Reading nanobody edits against an LTXXQ motif family protein

The target is an LTXXQ motif family protein, or possibly one domain of it: MIPAPELRRQLSRMREAHRQTQRQLDMVDRQITRRMTALIPGLLPRRSHYHRGKPADPGAFLERYRAQVSALTTERQPEIEALSLKLALQEQAIANFIERHGHEAGLSEQVP

Its site is a largely helical surface, met by this starting nanobody: EVQLVESGGGVVQPGGSLRLSCAASGFTLSDYYMYWYRQAAGIERELIAAILPSGGGAYVDSVKGRFTISRDNSENTMYLQMNSLRAEDTGLYYCARFNPGGDGGMPDGILIWGQGTLVTVSS

Predicted starting complex, target first:
């Protein structure tokens, strides 16, 4: 039999781990965005059309931009998937813990 | 009030396909991580797939390559496309959402389930 204060501390640790996993997922998205920002100058046309005077093609930039976002996202997909499944399992564990112990620990009404 | 309603289950032969639906009400489905679980007779529910708010899908190994999770935000409905079905896929399928808190009337830290839709794969 686990004492009620110990049950509350255990639940608090589970909630913190859940928040950390959420933050890790958010960080992956921000890292892709930062990488894209750093790559934008290299996606712009160079002076390759100088002697003809042709303007830059905005559609070509957008196509290269979208391809690069897709490539970076694909590189990170295994990490996104692992973190997403971990998050789901943490949520299931929290729900099961509250169902199993909530009455004994007084957990049912307030969760930060 | 938060509710989830599954539909689309049925009887199919091995190798067949089904598409399950999860209609959500009382919340915006795309704001949450949403899940599909299944339960075979005498076994606890097992996670099979998740969809992120961004729309990305994640799968356990036993269904990867055969199942696809998706959603239609205009219909507030999540889907599970199941292909290459096997006898071991037989079970009651549930959609679920975690309640992190702040939703009126629901206890914090629980999973919210629909009533389930039955999938039977028989030879």
């Amino acid at each position: 039999m686990i004492p009620a204060p110990e049950l509350r501390r255990q639940l608090s640790r589970m909630r913190e781990a859940h928040r950390q996993t959420q933050r890790q997922l958010d960080m992956v998205d921000r890292q892709i965005t930062r990488r894209m920002t750093a790559l934008i100058p290299g996606l712009l046309p160079r002076r390759s059309h100088y002697h003809r005077g042709k303007p830059a093609d905005p559609g070509a930039f957008l196509e290269r931009y979208r391809a690069q976002v897709s490539a970076l996202t694909t590189e990170r997909q295994p990490e996104i998937e692992a973190l997403s499944l971990k998050l789901a399992l943490q949520e299931q564990a929290i729900a099961n813990f509250i169902e199993r112990h909530g009455h004994e620990a007084g957990l049912s009404e307030q969760v930060p | 009030e938060v509710q989830l309603v599954e539909s689309g289950g049925g009887v199919v032969q091995p190798g067949g396909s089904l598409r399950l639906s999860c209609a959500a009400s009382g919340f915006t489905l795309s704001d949450y991580y949403m899940y599909w679980y299944r339960q075979a007779a005498g076994i606890e529910r097992e996670l099979i797939a998740a969809i992120l708010p961004s729309g990305g899908g994640a799968y356990v190994d036993s269904v990867k390559g055969r199942f696809t999770i998706s959603r239609d935000n205009s219909e507030n409905t999540m889907y599970l496309q199941m292909n290459s079905l096997r006898a071991e896929d037989t079970g009651l399928y549930y959609c679920a959402r975690f309640n992190p808190g702040g939703d009126g009337g629901m206890p914090d830290g629980i999973l919210i389930w629909g009533q389930g839709t039955l999938v039977t794969v028989s030879s």

Every structure here is predicted, and each verdict on binding is computed from those models rather than measured. Numbering runs sequentially along each chain.

Initially, the binder's CDR1 loop rests Y33 against target Q22, L25 and L87, and its Y35 hydrogen-bonds to target E91. CDR2 covers target I80 and E81, and CDR3 reaches E91 and I94. Each variant edits the best binder so far, called the template, and is compared with it.

What does F98->T do in CDR3, where the phenylalanine lies against target E91 and I94?

Result: Predicted binding is about unchanged, and the template stays. Threonine only grazes target Q22 and E91, but new contacts elsewhere, including binder I110 against target I94, may compensate.

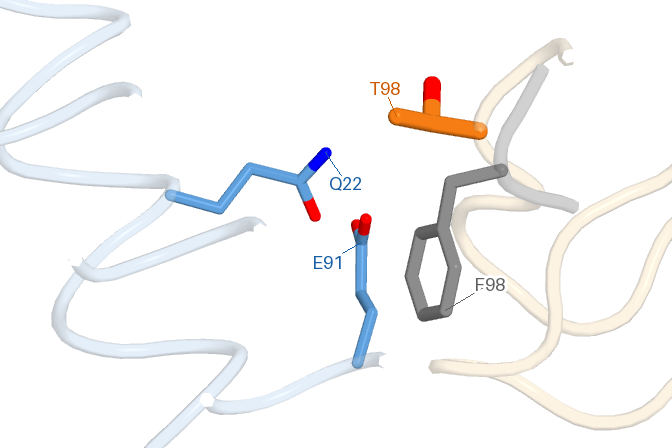
F98->T near target Q22 and E91, with the old binder overlaid on the new pose (old side chain gray, new orange, target blue). Dashes in these pictures mark polar contacts in a single prediction; the description keeps to bonds found in a majority of the models.

How does D108->S fare, replacing a CDR3 aspartate that just brushes target I98?

Result: A predicted gain makes this the template. Serine hydrogen-bonds to the backbone of target E109, perhaps approaching that acidic residue more easily without a negative charge.

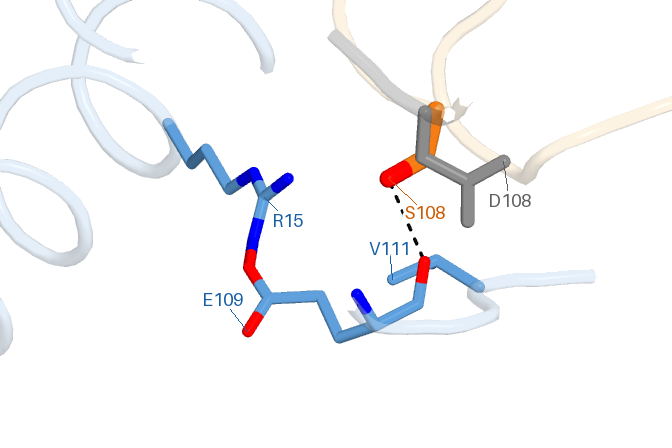
D108->S with target R15, E109 and V111.

In CDR2, proline skims target D29 and a nearby glycine has no lasting contact. What follows from P53->Y/G56->N?

Result: The modelled interaction gets stronger, and both edits are kept. Y53 hydrogen-bonds to target Q22, leans on D26 and bonds through its backbone to D29, which binder N56 also engages. Hydrogen-bond donors plausibly suit this polar, acidic patch, though neither edit can be credited alone.

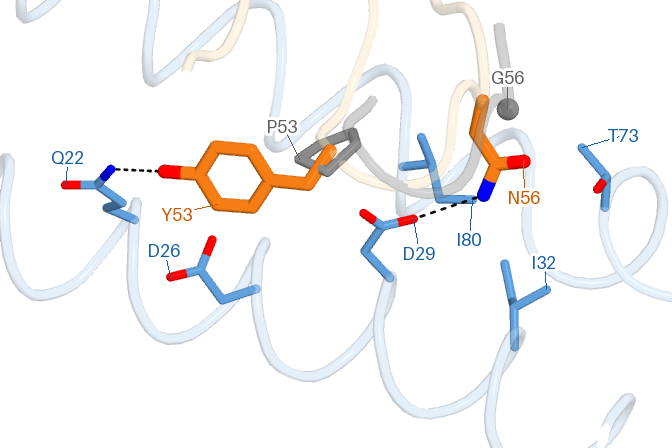
P53->Y/G56->N with target Q22, D26 and D29.

What about Y53->N/G102->L, replacing that tyrosine at target Q22, D26 and D29, plus a CDR3 glycine grazing target V111?

Result: Predicted binding is weaker, so the template holds. N53 scarcely reaches target D29, and L102 finds no steady partner. The lost tyrosine contacts are a likely cause, but the edits are not separated.

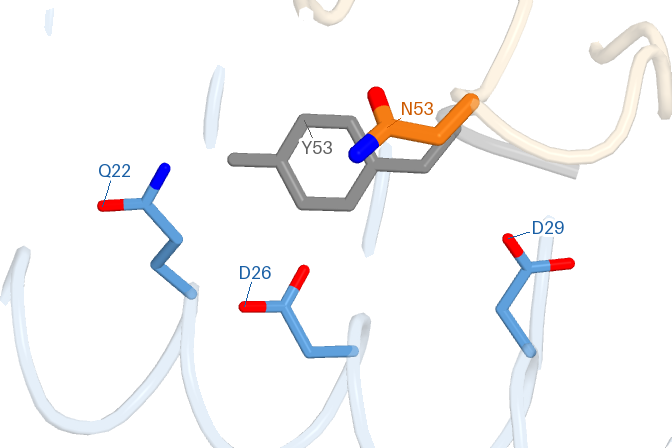
Y53->N with target Q22, D26 and D29.

Binder S54 hydrogen-bonds to target D29 through both backbone and side chain. What does S54->T bring?

Result: A predicted loss, and serine stays. Both bonds vanish, as do those from binder Y33 to the target D26 backbone and from N56 to target D29. The added methyl may crowd a closely fitted loop.

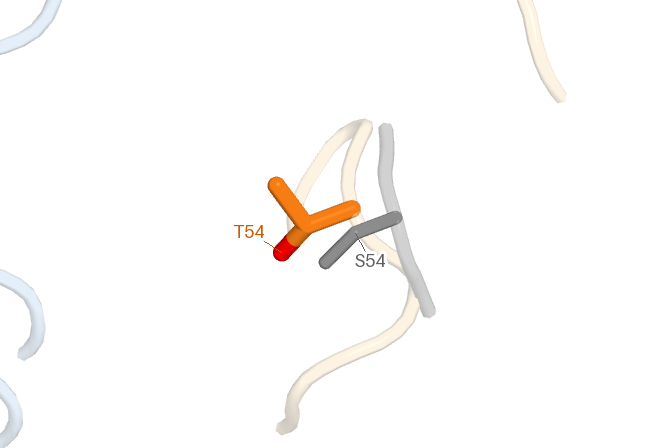
S54->T, with the old binder overlaid on the new pose and no target residue near enough to draw.

What happens with A58->K/S108->K, when the CDR2 alanine sits against target E81 and the serine, in this template, hydrogen-bonds to target R15?

Result: The predicted effect is strongly negative, and both edits are dropped. No reliable pose emerges to explain it, though crowding at binder position 58 or repulsion from target R15 is conceivable.

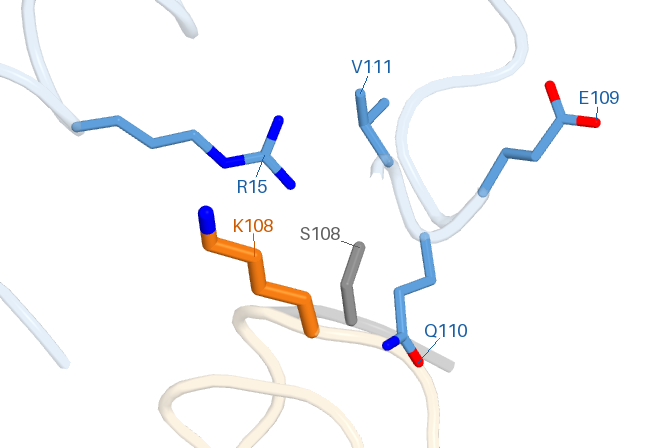
S108->K with target R15, E109, Q110 and V111.

How does A58->I alone compare with alanine resting on target E81?

Result: The modelled interaction gets weaker, and alanine remains. Isoleucine touches target I80, E81 and S84, but binder L47 loses target L85 and N56 loses its bond to target D29. Extra bulk may buy local contact at the expense of overall fit.

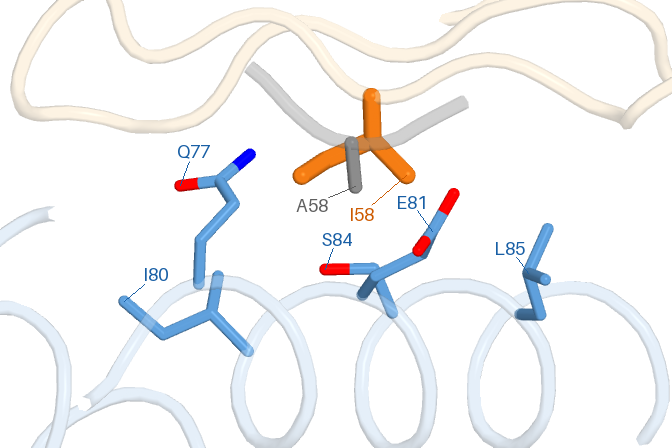
A58->I with target I80, E81, S84 and L85.

Binder Y35 both lies against target E91 and hydrogen-bonds to it. What if Y35->F removes its hydroxyl?

Result: Predicted binding is far weaker, so tyrosine is retained. The binder cannot be placed with confidence. Since only the hydroxyl differs, its bond to the carboxylate is probably an anchor.

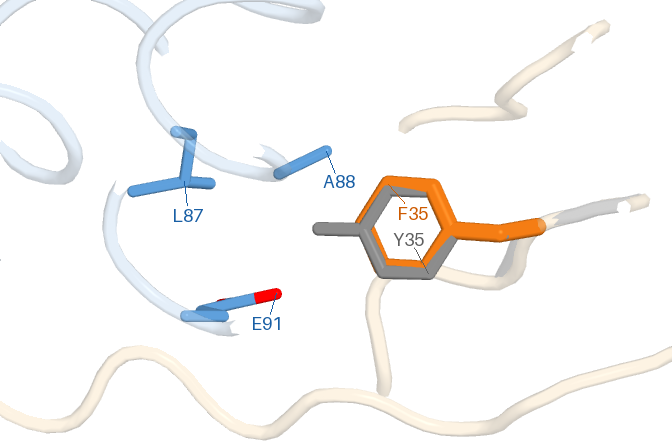
Y35->F overlaid on the earlier design's pose, with target L87, A88 and E91.

Binder Y33 contacts target Q22, L25 and L87 and bonds twice to D26, while binder Y53 engages target Q22, D26 and D29. What does Y33->F/Y53->F do?

Result: It is predicted to destabilize the complex greatly and is set aside. Both rings still touch the target, but their residues' hydrogen bonds disappear, suggesting that at least one hydroxyl matters.

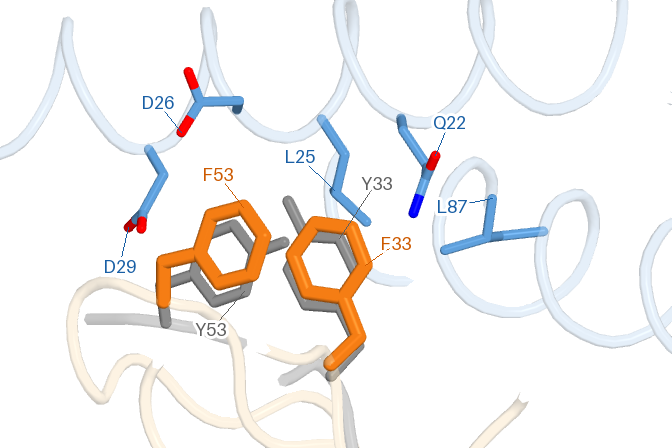
Y33->F/Y53->F with target Q22, L25, D26, D29 and L87.

And Y33->I/L52->V, changing that same CDR1 tyrosine along with a CDR2 leucine lying on target L25 and D29?

Result: A large predicted loss leaves the template in place. I33 hardly reaches the tyrosine's packing partners, V52 meets target I80, and binder S54 and N56 lose bonds to target D29. Together, the smaller side chains may leave CDR2 poorly supported.

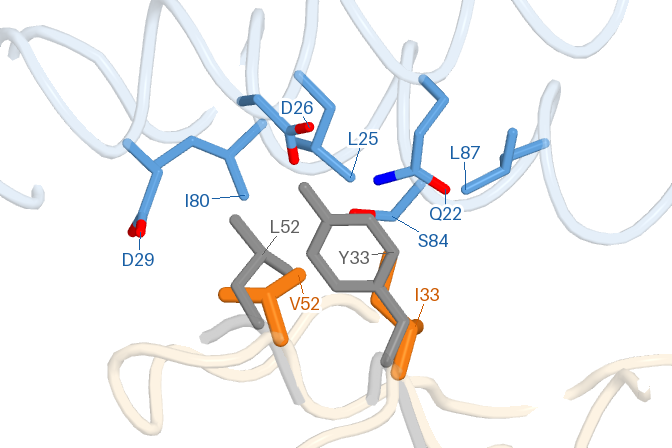
Y33->I/L52->V with target Q22, L25, D29, I80 and L87.

What does S108->D do, returning aspartate where serine bonds to target R15?

Result: The predicted effect is neutral, and serine stays. Aspartate only brushes target R15 and I98, while binder P107 gains contact with target Q110. Serine's earlier advantage may depend on the rest of the design.

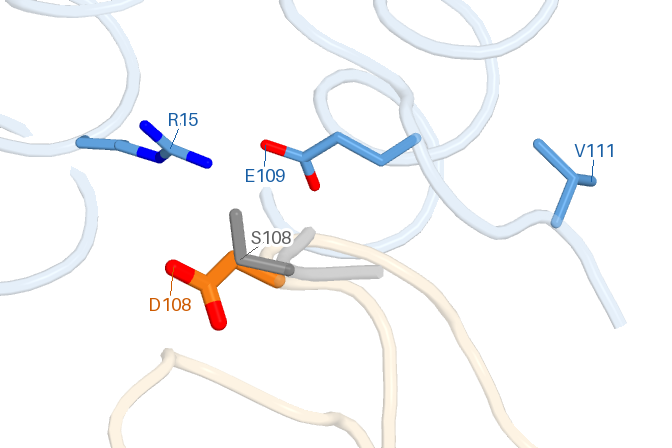
S108->D with target R15, E109 and V111.

Binder F98 now nestles against target H18, E91 and I94. How does F98->Y fare?

Result: The modelled interaction gets much weaker, and the edit is discarded. Tyrosine loses target I94, binder Y37 and L111 lose packing with target Q92, and binder S108 releases target R15, although binder R45 gains a backbone bond to Q92. Since smaller threonine is tolerated in the starting design, the added hydroxyl may lack room.

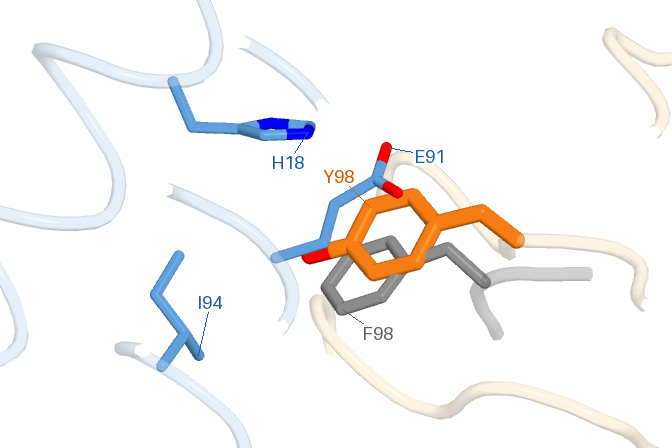
F98->Y with target H18, E91 and I94.

What comes of A58->F/P107->G, with alanine on target E81 and the CDR3 proline skimming target S108 and Q110?

Result: Predicted binding is much weaker, and neither edit is kept. F58 meets target E81 and S84, G107 has no stable contact, and the pose shifts, giving up packing at target L85, L87 and Q92. Bulk, loop flexibility or both could be responsible.

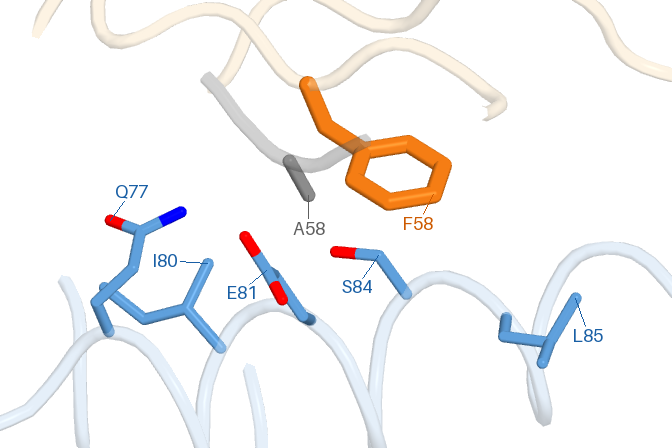
A58->F with target I80, E81, S84 and L85.

What about A58->L, offering target E81 a leucine in place of its alanine contact?

Result: The predicted loss is large, and the template stands. There is no trustworthy pose, but every larger residue tried here accompanies a loss, suggesting limited space.

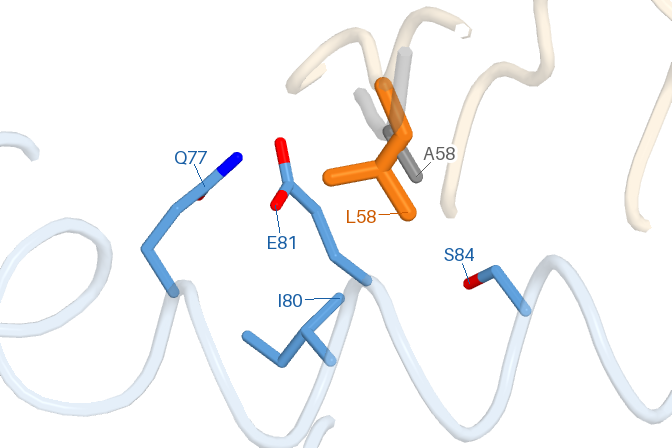
A58->L with target Q77, I80, E81 and S84.

How does S54->G affect the serine's two hydrogen bonds to target D29, and the design?

Result: The edit is predicted to destabilize the complex severely and is dropped. Glycine holds no steady contact. Taken with the threonine variant, this suggests a need for a hydroxyl on a small, unbranched side chain.

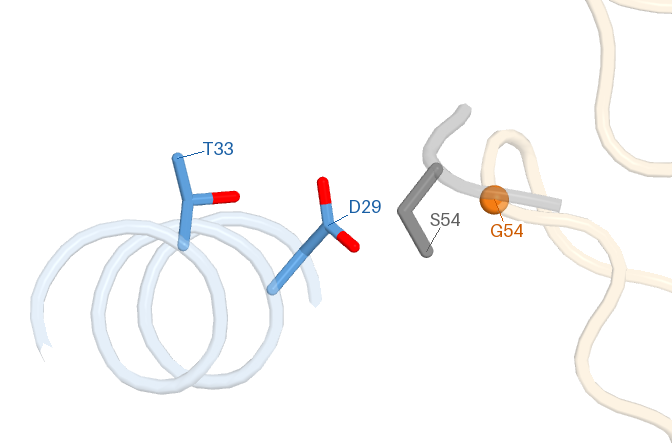
S54->G with target D29 and T33.

In CDR3, the backbone of G105 bonds to target Q110. What does G105->S change?

Result: Predicted binding stays level, and glycine remains. Serine makes no lasting contact, so that bond probably contributes little.

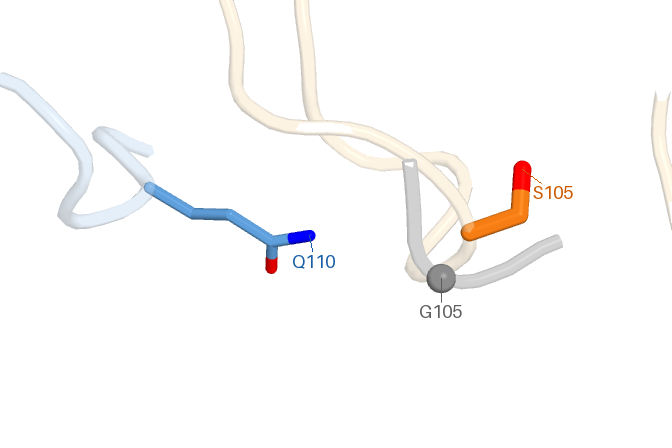
G105->S with target Q110.

What happens when N56->I puts a hydrocarbon where asparagine hydrogen-bonds to target D29?

Result: Predicted binding is stronger, and this becomes the template. Isoleucine settles against target I32, T73 and I80. Covering this largely nonpolar patch apparently outweighs the lost bond.

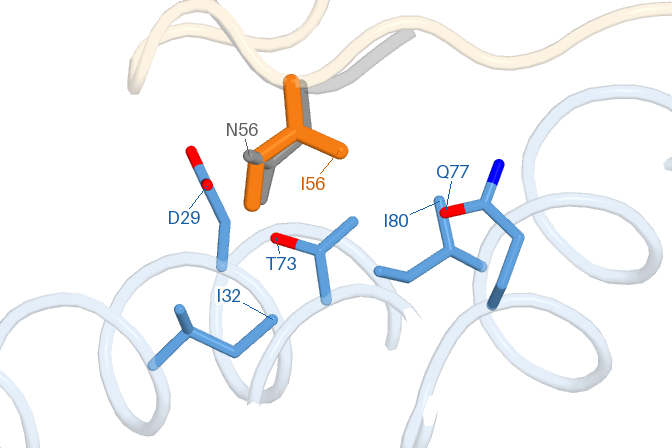
N56->I with target D29, I32, T73 and I80.

In CDR3, G109 lightly touches target R15, I94, A95 and I98, and binder I110 grazes target A95. What does G109->F/I110->R yield?

Result: The modelled interaction is about as strong as before, so neither edit is adopted. F109 lies against target R15, I94 and I98, while R110 meets target I98 and forms a salt bridge with E109. Binder L111 loses target E91, which may offset these additions.

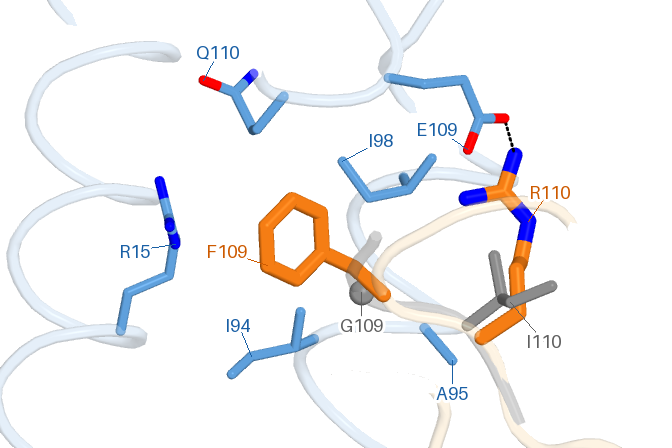
G109->F/I110->R with target R15, I94, I98 and E109.

The best design overall carries P53->Y/G56->I/D108->S. Its predicted binding is far stronger than the start's, with moderate confidence in the modelled interface.

Final sequence: EVQLVESGGGVVQPGGSLRLSCAASGFTLSDYYMYWYRQAAGIERELIAAILYSGIGAYVDSVKGRFTISRDNSENTMYLQMNSLRAEDTGLYYCARFNPGGDGGMPSGILIWGQGTLVTVSS

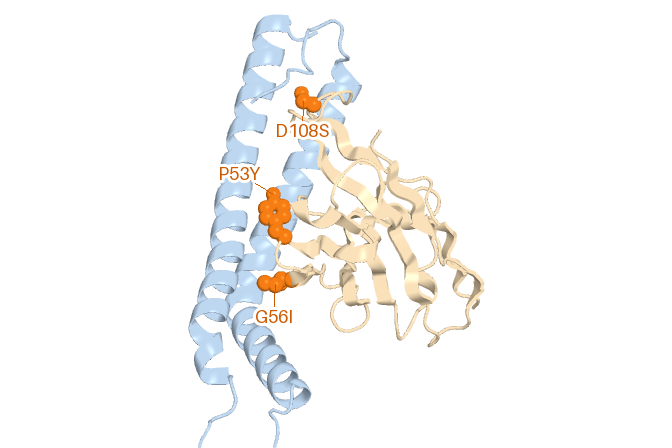
The final complex, with the target pale blue, the binder pale orange and side chains that differ from the start as orange spheres.

The predictions favor a binder that gives this target's acidic residues well-placed hydrogen bonds: Y35 to target E91, S54 to target D29 and Y33 to target D26, with Y53 reaching target Q22. The evidence for Y33 and Y53 comes from paired edits. They also favor nonpolar packing, with isoleucine at binder position 56 covering target I32, T73 and I80, and L52 nearby. Framework residues Y37, L47 and K64 add contacts with target Q92, L85 and E81, respectively.

CDR3 appears more permissive: serine at binder position 108 helps in one setting only, and extra contacts from positions 109 and 110 bring no predicted gain. The models disfavor enlarging binder A58, replacing S54 with threonine or glycine, stripping hydroxyls from Y35 or from Y33 and Y53 together, and adding one to F98.